Substitutions in a nanobody designed against a DUF4160 protein

The target is a bacterial DUF4160 domain-containing protein.

Target sequence: MPEVCSFYGIKIVFYYRDHLPPHFHAIYGDDEATILIDDLALDDGWLPRRALRLVLEWAAIHQPELAQVWELARAQEPLGRIDPLE

Starting nanobody (VHH), numbered sequentially along the chain: DVQLVESGGGLVQAGGSLRLSCAASGFTDEEYVSYWGRQAPGKGREWVSAIIVSGSSTAYASSVKGRFTISRDNAKNTLYLQMNNLKPEDTALYYCARLGIIDTSRGGISLTHWGQGTQVTVSS

All structures and changes in binding described here are computed predictions, not measurements.

1. The first mutant carries E30D in binder CDR1, where the glutamate forms a salt bridge with target R49. The substitution is predicted to be tolerated, and the starting design remains the parent, the best design so far. The shorter aspartate only grazes R49, suggesting that this bridge contributes little.

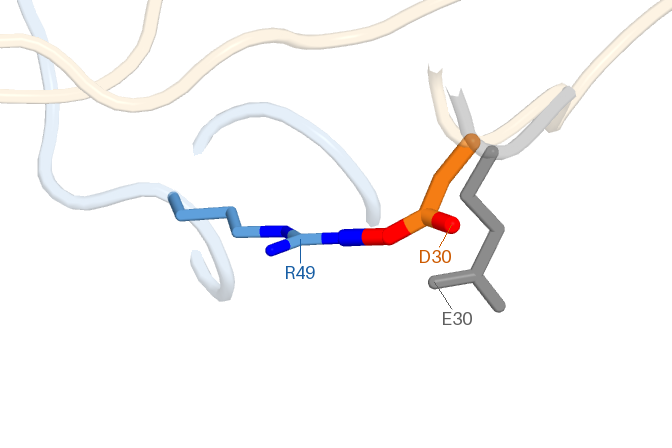
E30D beside target R49, with the old side chain in gray, the new one in orange and the target in blue. Throughout, dashed lines are the polar contacts of just the one model drawn; the text goes by what most predictions agree on, which may be fewer bonds.

2. Y32V replaces a CDR1 tyrosine that hydrogen-bonds to target R49 and rests on target R53. It is predicted to be advantageous, and this mutant becomes the parent. Valine lies against target R53 and E57, and its compact shape probably fits this helix better. Elsewhere, binder Y35 and R45 release target D39, while binder T112 gains a hydrogen bond to its backbone.

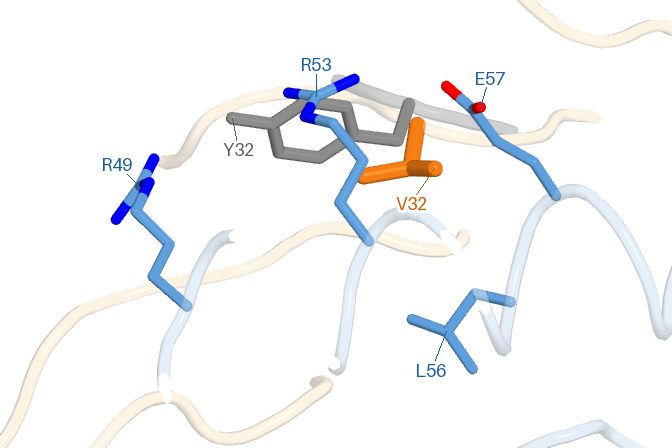
Y32V with target R49, R53, L56 and E57.

3. E30D is combined with V53Y and T58A in CDR2. In the parent, E30 pairs with target R49 and R53, while V53 and T58 have no stable target contact. The combination is predicted to be neutral and is not kept. D30 bridges only to R49, and Y53 and A58 merely brush target R53 and I61, respectively, probably too lightly to matter.

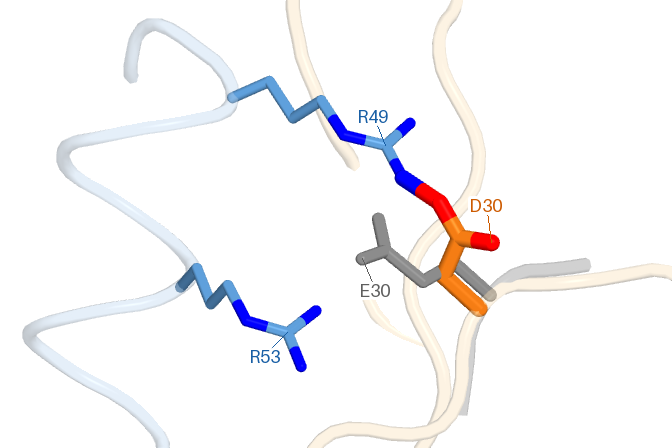
E30D with target R49 and R53.

4. I102V shortens a CDR3 residue in marginal contact with target R49. The change is predicted to be tolerated, leaving the parent in place. Valine is just as peripheral, so the missing methyl group probably had little role at the interface.

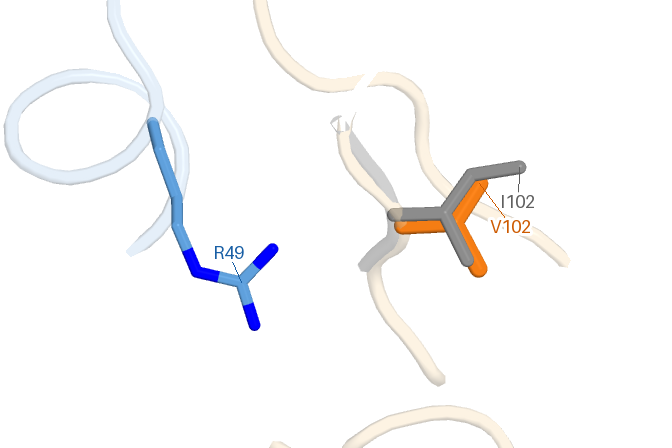
I102V beside target R49.

5. E30D, S54D and R106G alter all three CDRs. E30 bridges to target R49 and R53, S54 hydrogen-bonds to target E57, and R106 lies against target W46. Together they are predicted to be neutral, and none is retained. D30 keeps the R49 bridge, D54 loses steady contact, and G106 hydrogen-bonds to W46 through its backbone. The lost interactions appear either minor or offset by the new bond.

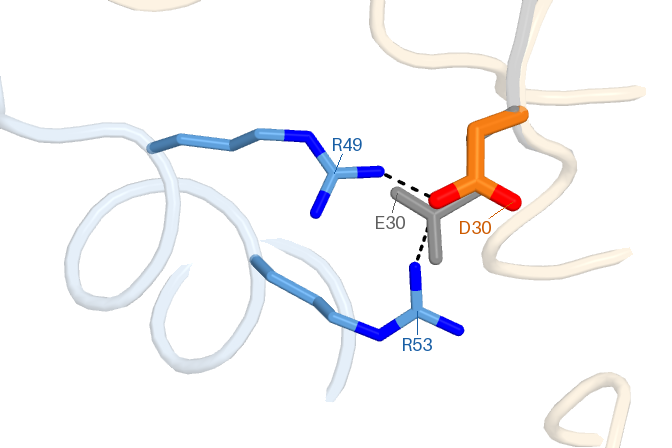
The E30D site of this mutant, with target R49 and R53.

6. G108L adds a side chain to a CDR3 glycine whose backbone hydrogen-bonds to that of target L47. Predicted to be advantageous, the substitution is carried forward. Leucine trades that bond for packing against target R49 and L52, while binder I101 and D103 cease to pack against R49. A side chain that reaches this part of the helix seems worth more than the backbone bond.

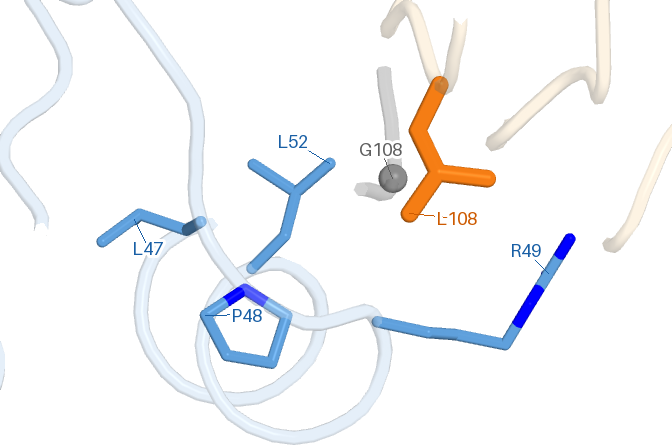
G108L with target L47, P48, R49 and L52.

7. E30D and V53Y are now joined by S57T in CDR2. E30 pairs with target R49 and R53, V53 skims target R53, and S57 has no steady partner. This mutant is predicted to be advantageous, and all three substitutions enter the parent. D30 keeps both bridges, Y53 stays marginal, and T57 meets target I61, although binder S54 loses its bond to target E57. Threonine's methyl group on a hydrophobic surface is a plausible explanation, but no mutant isolates it.

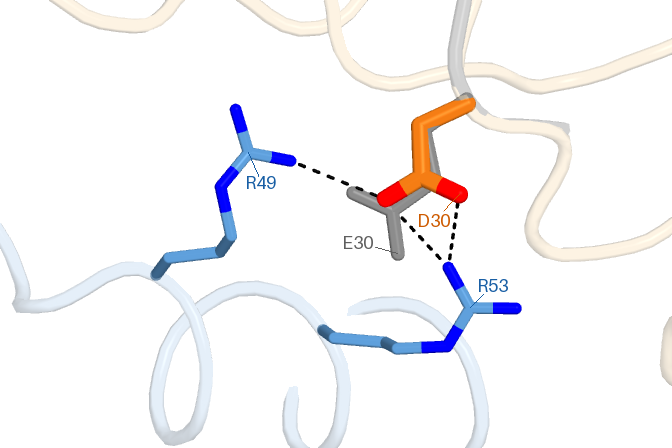
E30D alongside target R49 and R53.

8. V32Y restores tyrosine where valine contacts target R53, L56 and E57. The reversion is predicted to be severely damaging and is discarded. Tyrosine retains only R53. Binder D30 and E31 also lose their polar links to that arginine, and binder I52 leaves target I61, suggesting that the large ring pushes neighboring residues off the helix.

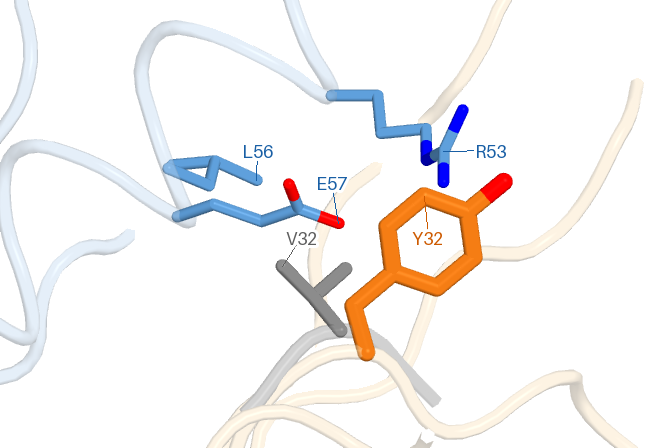
V32Y with target R53, L56 and E57.

9. T58V accompanies the CDR3 substitutions I101E and L108Q. T58 grazes target I61, I101 covers target L52, R53 and L56, and L108 rests on target R49 and L52. The set is predicted to be damaging, so the parent stands. V58 has no steady contact, E101 bridges to R49 and R53 while still touching L56, and Q108 reaches target L42, W46, L52 and the L47 backbone. Placing a charge beside the target's leucines may cost more than the bridges return, especially as binder D30 and V32 lose interactions with R53, but the individual effects are unresolved.

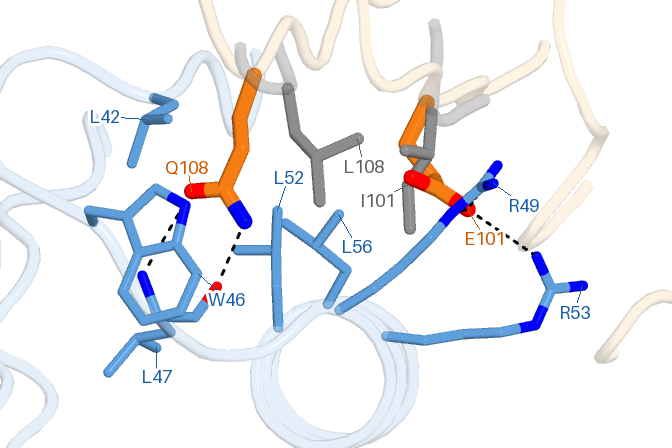
L108Q and I101E with target L42, W46, L47, R49, L52, R53 and L56.

10. V33A trims a CDR1 valine that sits against target A60. The smaller residue is predicted to be advantageous and is adopted. Alanine scarcely reaches A60, and binder W47 loses its hydrogen bond to that residue's backbone, but binder A50 now contacts target I61. Removing bulk may let CDR2 settle against the helix.

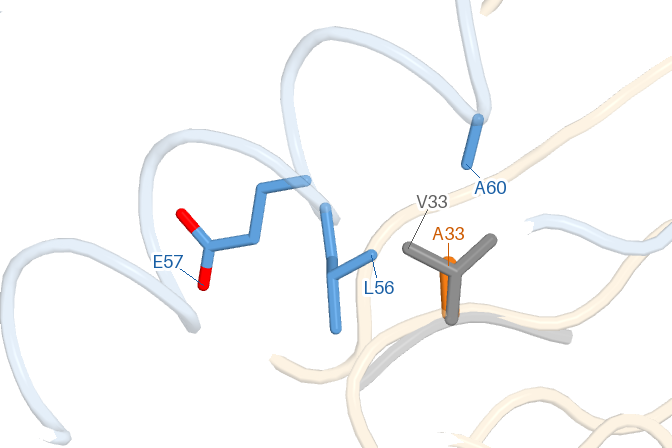
V33A with target L56, E57 and A60.

11. A33I is combined with D103E and T112E in CDR3. A33 lightly touches target A60, D103 pairs with target R49, and T112 hydrogen-bonds to the backbone of target D39. The mutant is predicted to be strongly damaging and is dropped. I33 contacts target A60 and I61, E103 keeps the bridge, and E112 loses the hydrogen bond. Binder A50 also leaves I61. Crowding at position 33 and repulsion between E112 and D39 are both possible causes.

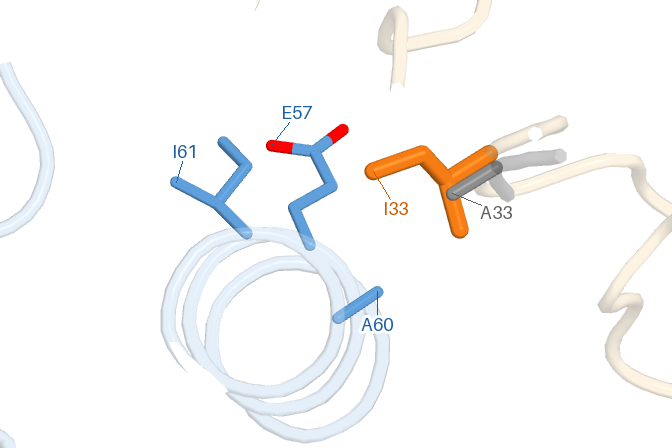
A33I with target E57, A60 and I61.

12. L99W enlarges a CDR3 leucine lying against target L40 and L56. It is predicted to be damaging, and leucine stays. Tryptophan keeps L40, reaches target A60 and bonds to the backbone of target D39, but both it and binder I101 leave L56. Binder S110 also loses its bond to the L40 backbone. The indole appears too bulky to preserve the surrounding packing.

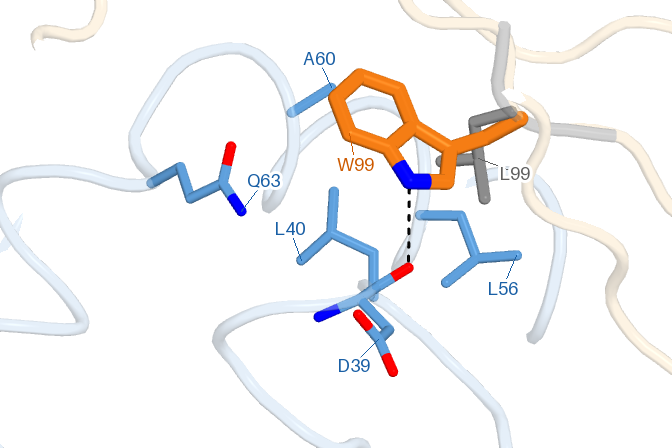
L99W with target D39, L40, L56, A60 and Q63.

13. V32F puts an aromatic ring in place of the valine touching target R53, L56 and E57. The substitution is predicted to be damaging and is not kept. Phenylalanine touches the same residues, so its own contacts do not explain the result. Binder S110 loses contact with L56, which may reflect a small displacement by the ring.

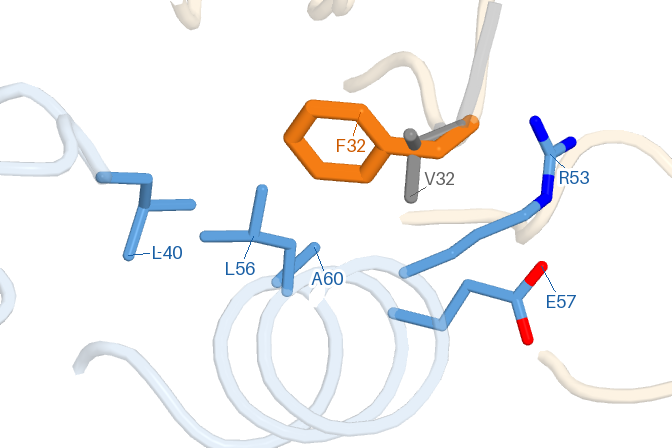
V32F with target L40, R53, L56, E57 and A60.

14. L108D introduces a charge where leucine contacts target R49 and L52. The exchange is predicted to be tolerated, and the parent is unchanged. Aspartate gives up L52 but stays against R49 and forms a salt bridge with it, while binder I101 regains R49. Charge pairing apparently compensates for the lost hydrophobic contact.

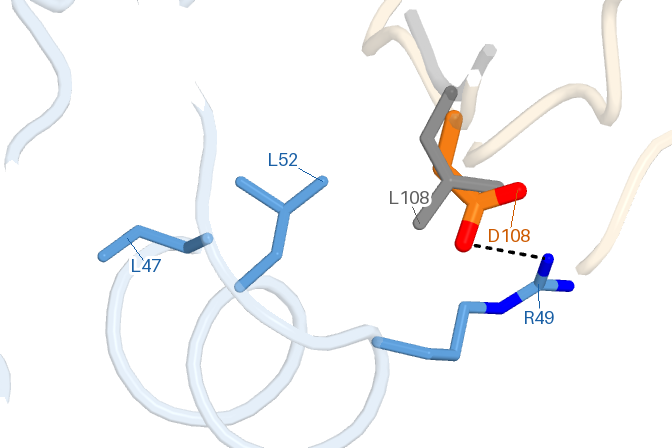
L108D with target L47, R49 and L52.

15. S110F replaces a CDR3 serine that hydrogen-bonds to the backbone of target L40 and L42 and touches target L56. Predicted to be highly damaging, it is rejected. Phenylalanine loses both bonds and contacts target I35, L40, A41, L42, L52 and L56. Although these neighbors are hydrophobic, the space between loop and helix is probably too tight for the ring.

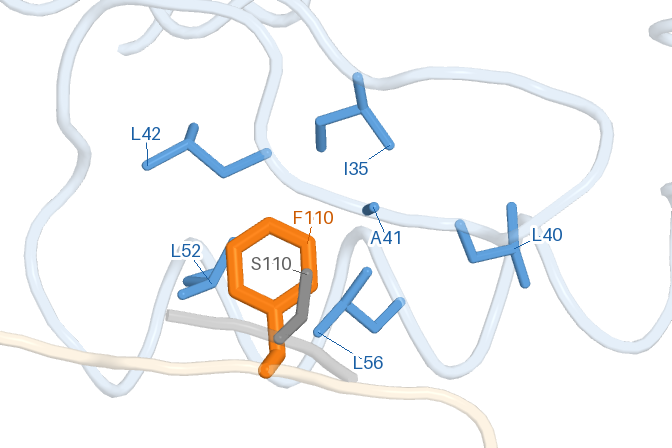
S110F with target I35, L40, A41, L42, L52 and L56.

16. D30L, L99V and S110P are made together. D30 pairs with target R49 and R53, L99 contacts target L40 and L56, and S110 bonds to the backbone of target L40 and L42. The combination is predicted to be tolerated but does not replace the parent. L30 only skims R49, V99 keeps both leucine contacts, and P110 fits against target A41, L42 and L56. Compact nonpolar packing may make up for the lost polar interactions.

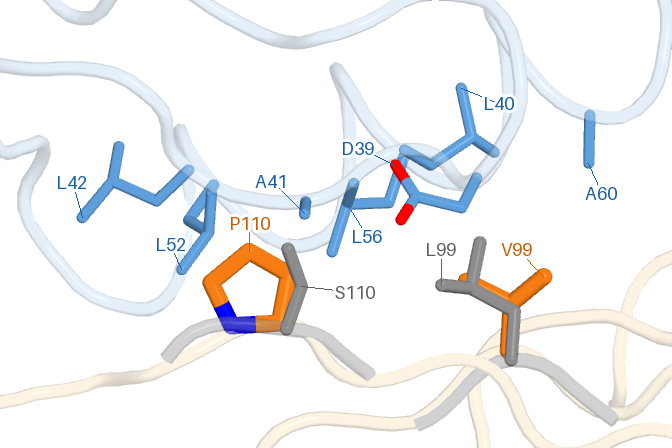
S110P and L99V with target D39, L40, A41, L42, L52, L56 and A60.

17. L111E changes a CDR3 leucine with no stable target contact. Its effect is predicted to be neutral, and the parent is retained. Glutamate finds no partner either, presumably because this side chain points away from the target.

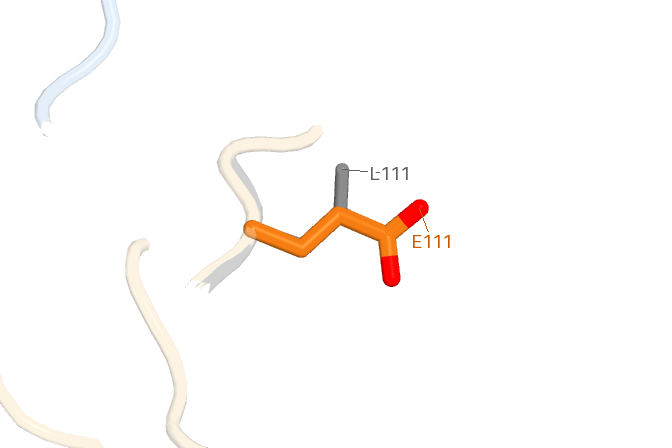
L111E, with no target residue close enough to be drawn.

18. T112H replaces the threonine bonded to the backbone of target D39. Histidine is predicted to be damaging and is not adopted. It keeps the bond and adds packing against D39, but binder I101 loses target L52 and L56, and binder D30 loses its bridge to target R53. Accommodating the ring may shift CDR3 away from the helix.

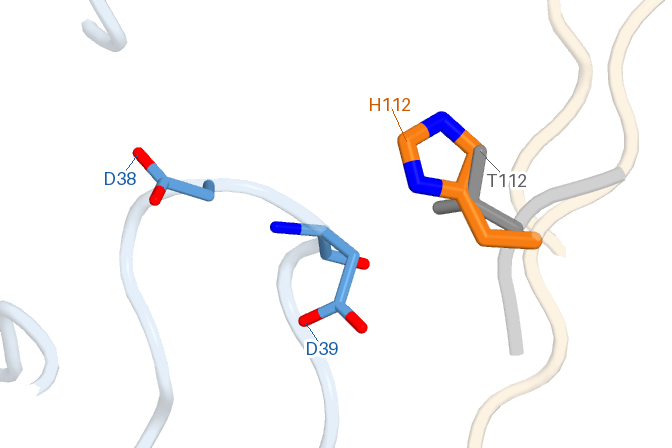
T112H with target D38 and D39.

19. V32L lengthens the valine that rests on target R53, L56 and E57. The change is predicted to be damaging, so valine remains. Leucine keeps R53 and L56 but not E57, while binder E31 loses its backbone bond to R53 and binder I101 leaves L56. As with tyrosine and phenylalanine, excess size is the likely cause.

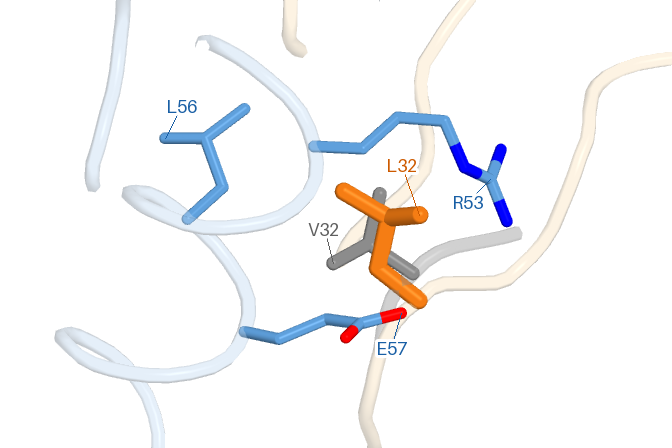
V32L with target R53, L56 and E57.

The best design is mutant 10, which carries E30D, Y32V, V33A, V53Y, S57T and G108L. It is predicted to bind far better than the starting nanobody, and its interface is modelled with confidence.

Final sequence: DVQLVESGGGLVQAGGSLRLSCAASGFTDDEVASYWGRQAPGKGREWVSAIIYSGSTTAYASSVKGRFTISRDNAKNTLYLQMNNLKPEDTALYYCARLGIIDTSRGLISLTHWGQGTQVTVSS

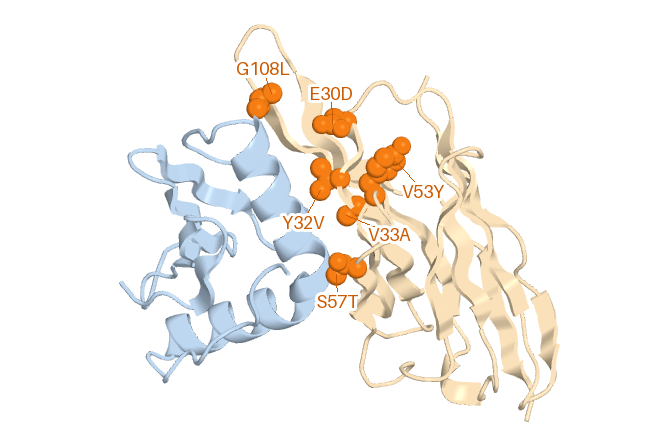
The final complex, with the target in pale blue, the binder in pale orange and side chains that differ from the start as orange spheres.

The predictions favor a binder that lays compact side chains along the target's helical surface and adjacent loop. Binder V32, L99 and I101 cover target L40, L52, R53, L56 and E57, with valine preferred at position 32 and alanine at neighboring position 33. Binder W47, A50, T57 and A59 gather around target I61, although their separate contributions are untested. Position 108 benefits from a side chain that engages target R49, whether leucine or aspartate. Against the target loop, the predictions favor a small residue at binder position 110 and threonine at 112. Acidic residues at binder positions 30 and 103 complement the target's arginines, though the bridges from position 30 appear dispensable.

The main thing to avoid is added bulk at binder positions 32, 99, 110 and 112, and probably at 33. Negative charge at 101 or 112 is also suspect, on the evidence of combined substitutions only. A residue that gains contacts of its own can still weaken predicted binding, particularly when its neighbors lose theirs.